# Designing a minibinder for a bacterial DksA/TraR zinc finger protein

How can a small protein grip a surface where positive and negative charges lie close together, beside patches of oily side chains? That is the problem posed by the helices and adjoining loops of this target, a bacterial zinc finger DksA/TraR C4-type domain-containing protein.

Target sequence: MDIDSIVKELNIRKTELEARLERTHKHIYQKEQPVSANFNEQVKETENDGLVMVLEAEGVEELAQVNRALRRISDDTYQGCVKCGSPIGEDRLKAIPYTDSCISCAADH

Starting minibinder, 84 residues: SNNLVRIEYDASTGISDLYESFERIAREFEPDSPENRSLLAYHLRVEDVKGNPDALRLRAAFVFEDPDDAREFARRLEAAIRAQ

Folding the sequences together gives this model.
Amino acid sequence: MDIDSIVKELNIRKTELEARLERTHKHIYQKEQPVSANFNEQVKETENDGLVMVLEAEGVEELAQVNRALRRISDDTYQGCVKCGSPIGEDRLKAIPYTDSCISCAADH
Amino acid sequence: SNNLVRIEYDASTGISDLYESFERIAREFEPDSPENRSLLAYHLRVEDVKGNPDALRLRAAFVFEDPDDAREFARRLEAAIRAQ
């Protein structure tokens, strides 16, 4: 496996996630003006804020997964399934770089 | 909502290429892009398909401030799927 290529991919995804979360955070927490004075627009802005907060939370979780994958590379455990120790397939890691489970354990409930 | 585009797409091949296409399209709809569109937030993930080890799932959700952008974005995603 070309681990250098995987690290490059994970860092690209990390940078993309960090940029997304920064913009989302500014939208949620750093608004410098009150919400719109128009009631219909105010209701819509509130609904959008709720959706954005859900996506922010998912992005934070995904960033944690990416960071764990990078740590596992540095610890030389990246290619081993955390549940059973079996190798995680190279094609699987290319498709889901942040996975920590082999296909058998991922299919297990 | 008219401001939300949500997609699940399962396939045996091409998921990684589609993922990259969705990321590229999403960047074009961000406020700091040349198009200055209204994408506020999104997630985009590749997942396993339960019960089908030969397929992967691209799961995504995109939230826009302007519903016209959401409609155009959805059209762009549909075109990318068809180009597979």

All structures and binding effects here come from computation, not from measurement. Each round makes replacements in the best design so far and is judged against it.

Round 1. Problem: Binder H43, on strand 2, rests against target L55 and E58 and hydrogen-bonds to the latter. What does H43->S do? Solution: Predicted binding is improved, and S43 is kept. Serine retains the bond to E58, which suggests that a small hydroxyl serves this partner with less crowding than a ring.

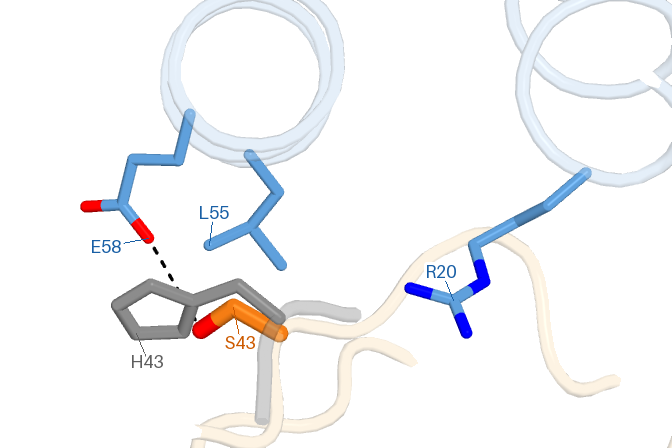
H43->S, with the old side chain gray, the new one orange, and target R20, L55 and E58 blue. Throughout, dashed lines are the polar contacts of just the one model drawn; the text counts only contacts that most of the models share.

Round 2. Problem: Binder E23, on helix 1, forms salt bridges with target R13 and R20, while A41, on strand 2, touches target V52 and L55. How do E23->W and A41->Y fare? Solution: The pair ranks worse and is dropped. Tryptophan meets target I12 and E16, and tyrosine bonds to target H27, but binder L40 loses its packing. Lost salt bridges or crowding could be responsible.

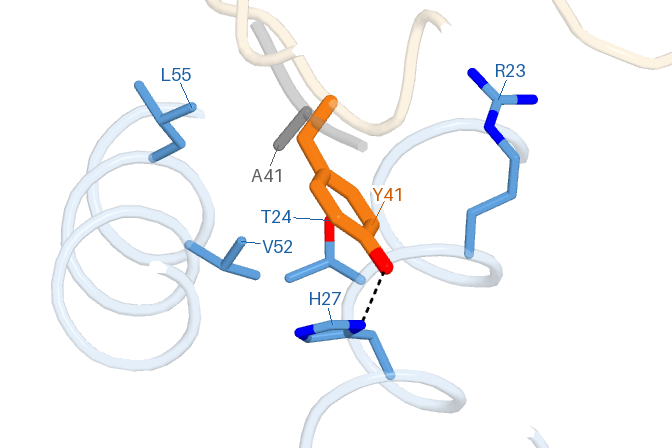
A41->Y among target R23, T24, H27, V52 and L55.

Round 3. Problem: Binder loop residue N3 only grazes target N48. What follows from N3->Y? Solution: Predicted binding is greatly reduced, so N3 stays. The variant cannot be placed reliably on the target, and the faint original contact does not explain why.

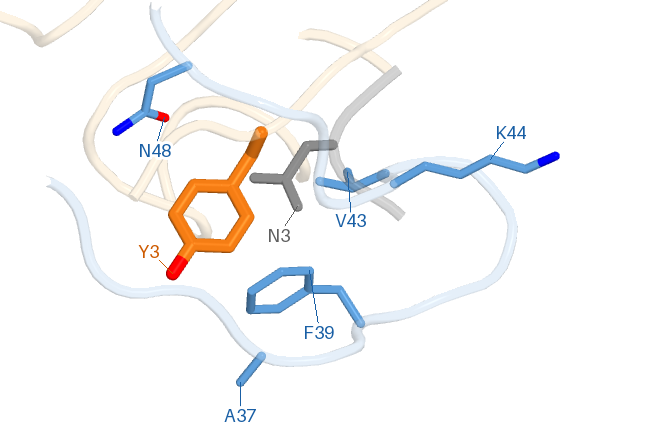
N3->Y near target F39, V43, K44 and N48.

Round 4. Problem: Binder S43 bonds to target E58, and loop residue P53 lies against target I103. What comes of S43->K with P53->L? Solution: This variant is predicted to bind more weakly and is set aside. Lysine forms a salt bridge with E58, and leucine still touches I103. The cost may lie in fitting a long side chain at 43 or in losing proline's rigidity.

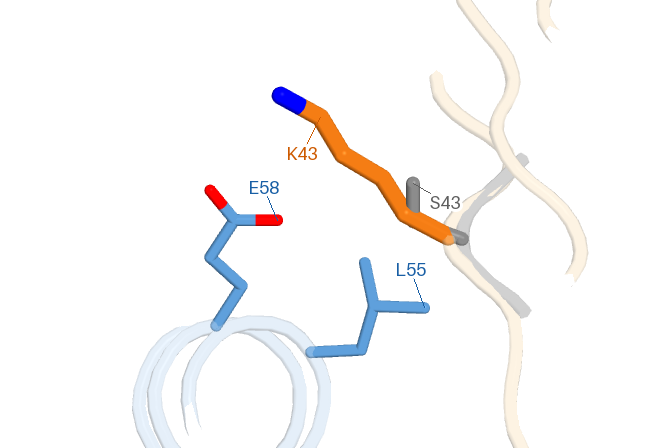
S43->K beside target L55 and E58.

Round 5. Problem: Binder L40, on strand 2, contacts target H27 and V52, while F64, on strand 3, brushes target N48. Do L40->M and F64->L matter? Solution: Predicted binding is essentially unchanged, and neither is kept. Methionine holds V52 but not H27, and L64 has no lasting contact. Added packing by binder E30 and S43 may compensate.

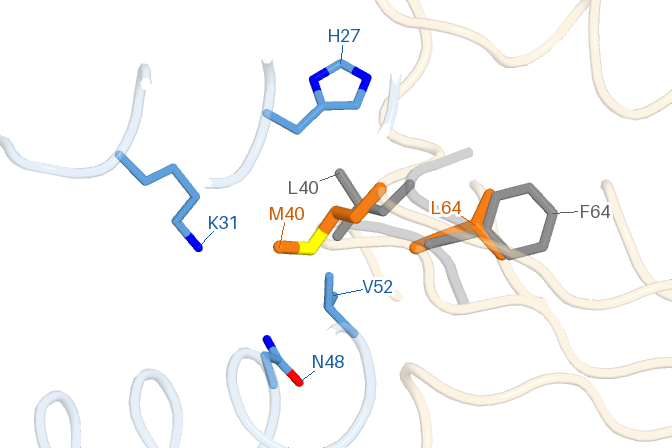
L40->M and F64->L with target H27, K31, N48 and V52.

Round 6. Problem: Binder T13 sits in a loop with no regular target partner. What is the effect of T13->G? Solution: The design ranks about the same, so T13 remains. Glycine finds no partner either, consistent with a position outside the interface.

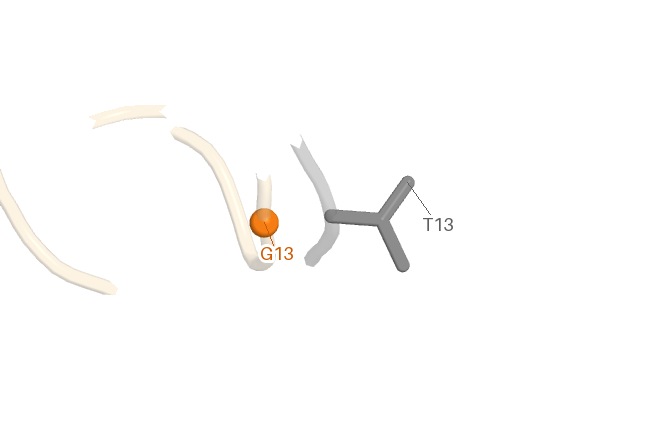
T13->G, with no target residue near enough to draw.

Round 7. Problem: Binder R27, on helix 1, lacks a stable target contact, and L44, on strand 2, makes a backbone hydrogen bond to target R13. What happens with R27->E and L44->I? Solution: The pair ranks better, and both carry forward. E27 lies near the like charge of target E16, and I44 only skims target R20 and E62. The benefit may be indirect, since binder Y19 gains a hydrogen bond to target E62 and binder E20 a salt bridge to target R13.

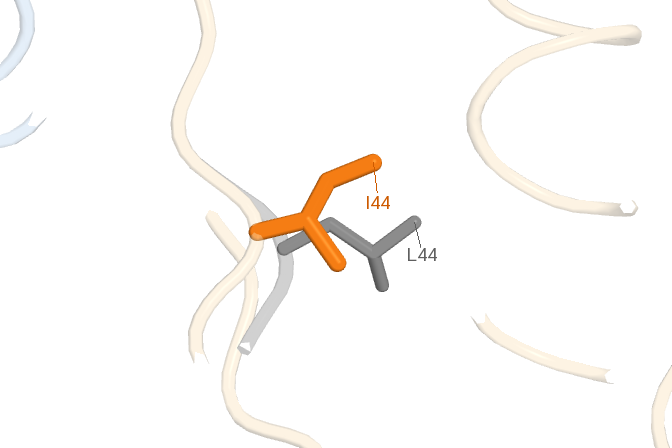
L44->I, with no target residue close enough to appear.

Round 8. Problem: On binder helix 1, Y19 leans on target R13 and bonds to target E62, while E23 pairs with target R20 beside target E16. How do Y19->F and E23->R compare? Solution: They rank far worse and are discarded. Phenylalanine keeps the packing but has no hydroxyl for E62. The new arginine pairs with E16 but approaches positive R13. Either replacement could disturb this polar network.

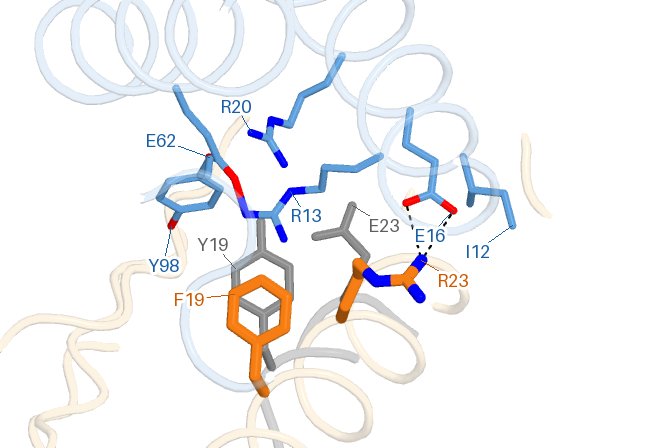
Y19->F and E23->R amid target R13, E16, R20 and E62.

Round 9. Problem: Binder E20, on helix 1, pairs with target R13 near the target acids E9 and E16. What does shortening it through E20->D do? Solution: Predicted binding is about level, and E20 stays. Aspartate keeps the salt bridge and avoids E16, a relief perhaps offset by losing the bridge from binder R24 to that same acid.

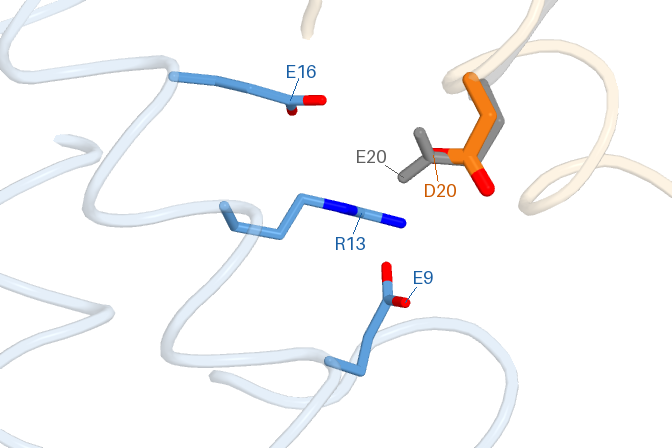
E20->D beside target E9, R13 and E16.

Round 10. Problem: In the binder's loops, D32 lightly touches target R23, and D48 forms a salt bridge with target R92. What results from D32->P and D48->P? Solution: Predicted binding is sharply reduced, and both aspartates stay. No dependable bound arrangement emerges. Proline removes the charge and restricts the backbone, so either loop might be at fault.

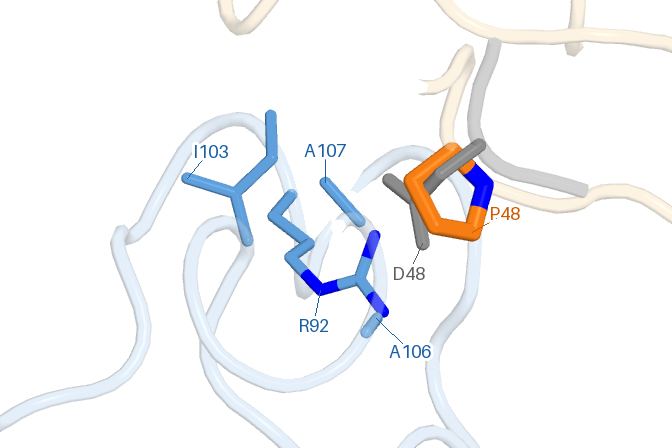
D48->P with target R92, I103, A106 and A107.

Round 11. Problem: Binder S16, on helix 1, has glancing contacts with target R13, K94 and A95. Does S16->A make a difference? Solution: The ranking hardly moves, and serine is retained. Alanine just reaches A95, and the hydroxyl seems to contribute little in this design.

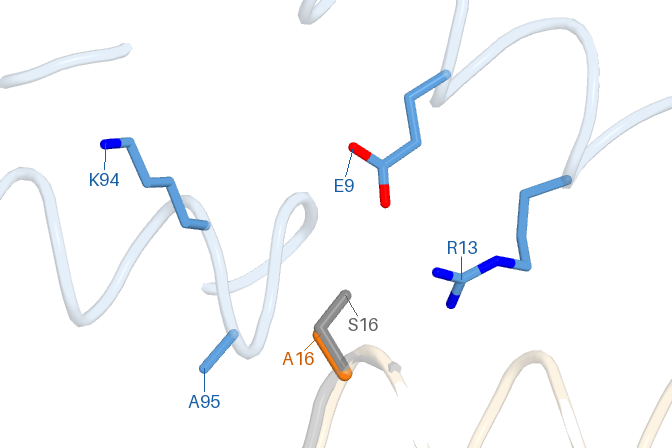
S16->A near target E9, R13, K94 and A95.

Round 12. Problem: Binder E20 pairs with target R13, and binder L40 covers target H27 and V52. Where do E20->V and L40->R lead? Solution: Weaker binding is predicted, so neither is adopted. Valine loses steady contact. Arginine preserves the packing and pairs with target D49, but sits near target K31. That repulsion or the missing bridge at 20 may outweigh the gain.

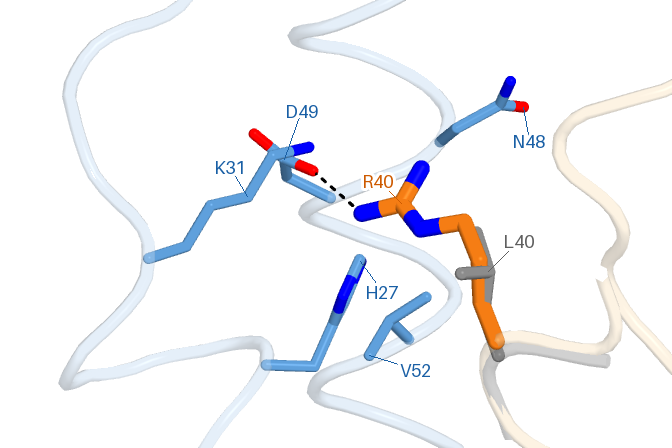
L40->R among target H27, K31, D49 and V52.

Round 13. Problem: Binder N3 grazes target N48, and L56, on strand 3, rests on target I96. What about N3->D with L56->Q? Solution: The variant is predicted to bind more tightly and becomes the best design so far. D3 remains peripheral, whereas glutamine lies against both target A95 and I96, and binder S16 gains a hydrogen bond to target E9. The broader contact at 56 plausibly helps.

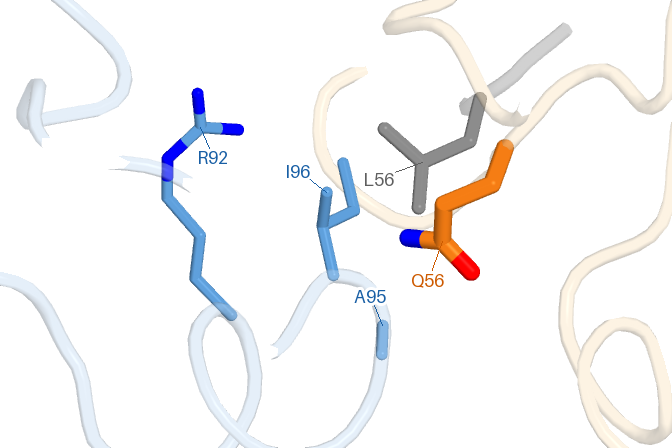
L56->Q beside target R92, A95 and I96.

Round 14. Problem: Binder loop residue K50 skims target H109, and binder F64 now has no consistent partner. How do K50->Y and F64->R perform? Solution: They rank far worse and are rejected. The bound position becomes uncertain, leaving no contacts to interpret. One possibility is that a charge at 64 unsettles the binder's own fold.

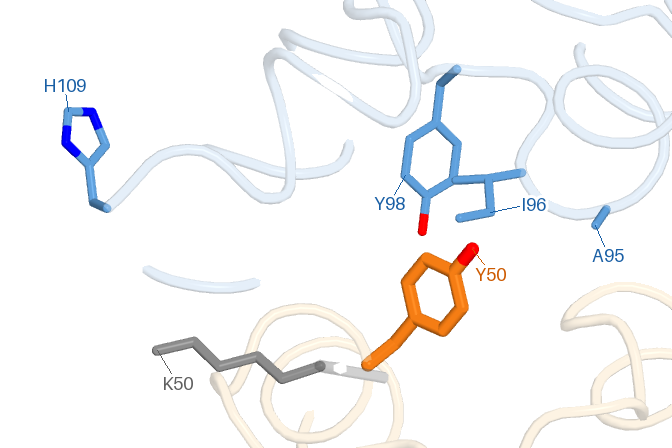
K50->Y laid onto the earlier design's pose, near target A95, I96, Y98 and H109.

Round 15. Problem: Binder Y19 now bonds to target R20 and E62 while resting on target R13, and loop residue E65 makes a backbone hydrogen bond to target K44. What do Y19->I and E65->Y bring? Solution: Much weaker binding is predicted, and neither is kept. Both new side chains make only faint contact, and binder E23 switches from target R20 to R13. The lost hydrogen bonds are a likely cause.

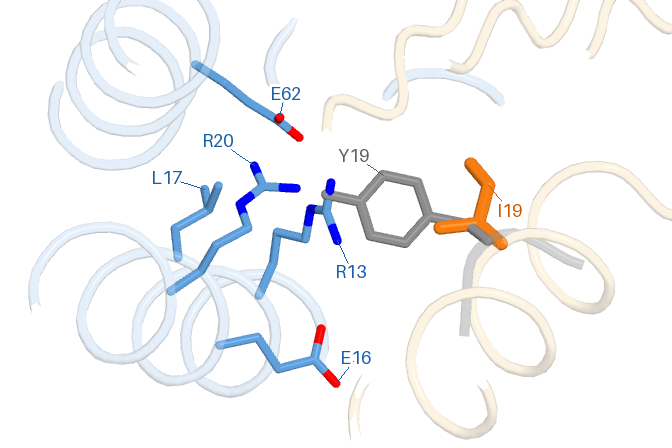
Y19->I among target R13, E16, L17, R20 and E62.

Round 16. Problem: Binder E23 pairs with target R20, and binder E65 bonds to target K44. What if E23->R accompanies E65->L? Solution: This combination ranks far worse and is dropped. Arginine pairs with target E16 instead, the K44 bond disappears, and binder Y19 loses its bond to R20. The new salt bridge apparently cannot repay these losses.

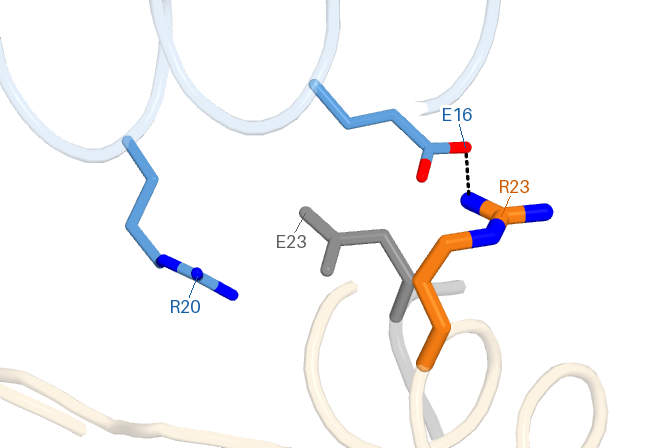
E23->R with target E16 and R20.

Round 17. Problem: Binder Q56 spans target A95 and I96. What does the reversal Q56->L do alone? Solution: Predicted binding is reduced, so Q56 stays. Leucine contacts only I96. This isolates a contribution from glutamine, probably because its polar end suits a partly exposed spot while its chain reaches A95.

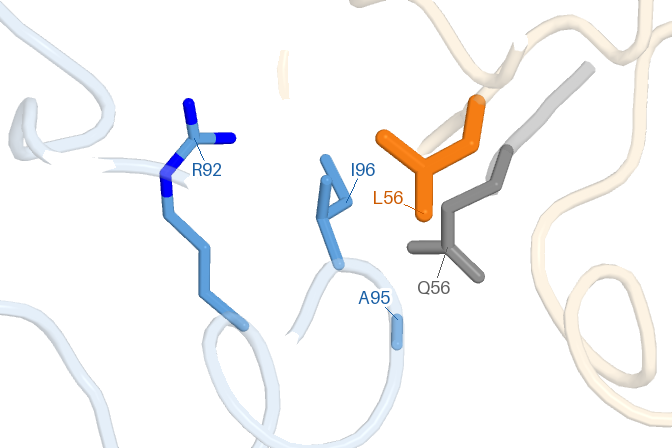
Q56->L near target R92, A95 and I96.

Round 18. Problem: Binder D3 brushes target N48, while binder T13 has no steady partner. How does the design respond to D3->N and T13->D? Solution: Predicted binding is practically unchanged, and the pair is not taken up. The contacts stay as they are, suggesting that the charge at 3 adds little in round 13.

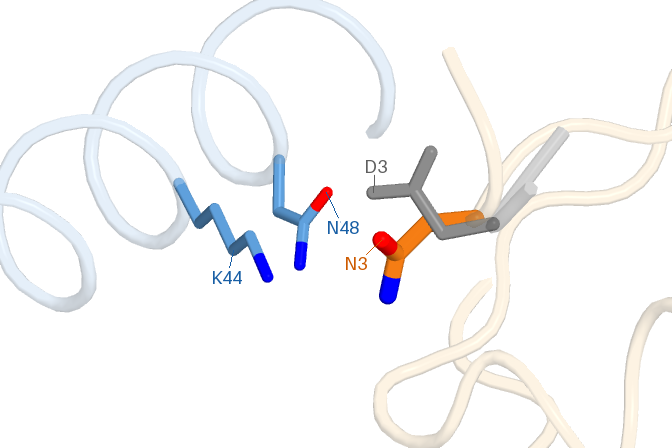
D3->N beside target K44 and N48.

Round 19. Problem: Binder Y19 engages target R13, R20 and E62, and binder E65 bonds to target K44. What is the outcome of Y19->D with E65->N? Solution: The variant ranks far worse and is set aside. Aspartate forms a salt bridge with R13, but tyrosine's hydrogen bonds and the K44 bond are gone, and binder Q56 leaves target I96. Charge pairing seems a poor substitute for these contacts.

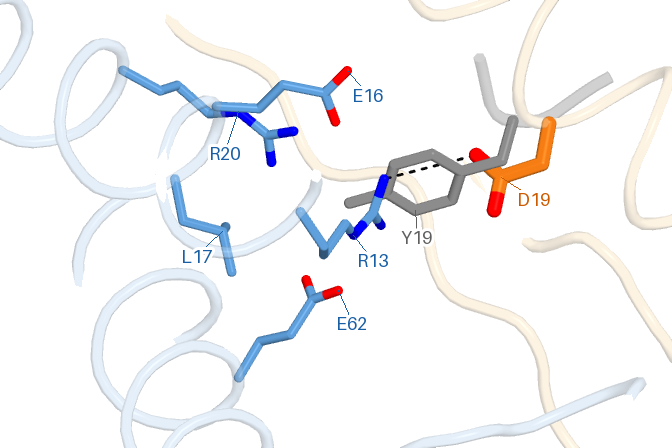
Y19->D amid target R13, E16, L17, R20 and E62.

The best design overall is that of round 13. It carries N3->D, R27->E, H43->S, L44->I and L56->Q, ranks far better than the start, and has a confidently predicted interface.

Final sequence: SNDLVRIEYDASTGISDLYESFERIAEEFEPDSPENRSLLAYSIRVEDVKGNPDAQRLRAAFVFEDPDDAREFARRLEAAIRAQ

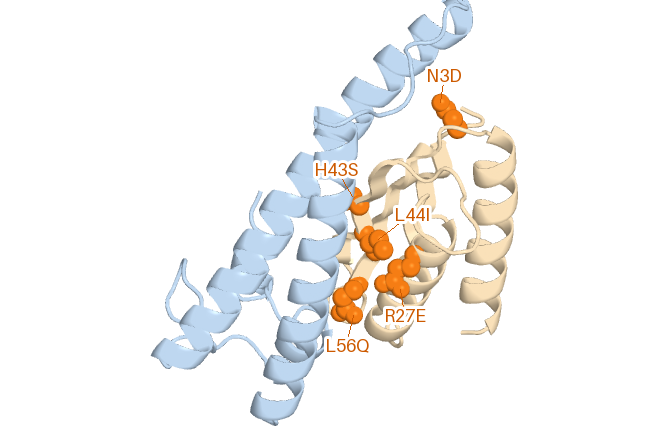
The whole final complex, with the target pale blue, the binder pale orange, and side chains that differ from the start as orange spheres.

What does this target want from a binder? Against its mixed charges, the predictions favor a tyrosine at binder position 19, whose ring lies on target R13 and whose hydroxyl can link target R20 and E62, together with an acid at 23 facing R20. Every variant altering either position ranks worse, although each includes a second replacement, so the individual costs are unknown.

Along the binder's strands, the clearest predicted preferences are a small hydrogen-bonding serine at 43, facing target E58, and glutamine over leucine at 56, against target A95 and I96. Binder E27 and I44 are supported only as a pair. Compact nonpolar side chains at binder 41 and 63 cover the patch formed by target L51, V52 and L55, with binder L40 alongside. At the edges, the modelled complex joins binder E30 to target R23, binder D48 to target R92, and binder E65 to target K44.

The predictions argue against tyrosine at binder position 3. From paired replacements, they also suggest caution with bulk at 41 or 43, arginine at 23, 40 or 64, proline at 32 or 48, and the loss of E65. A new salt bridge is no guarantee of better predicted binding, so weigh it against the contacts it displaces.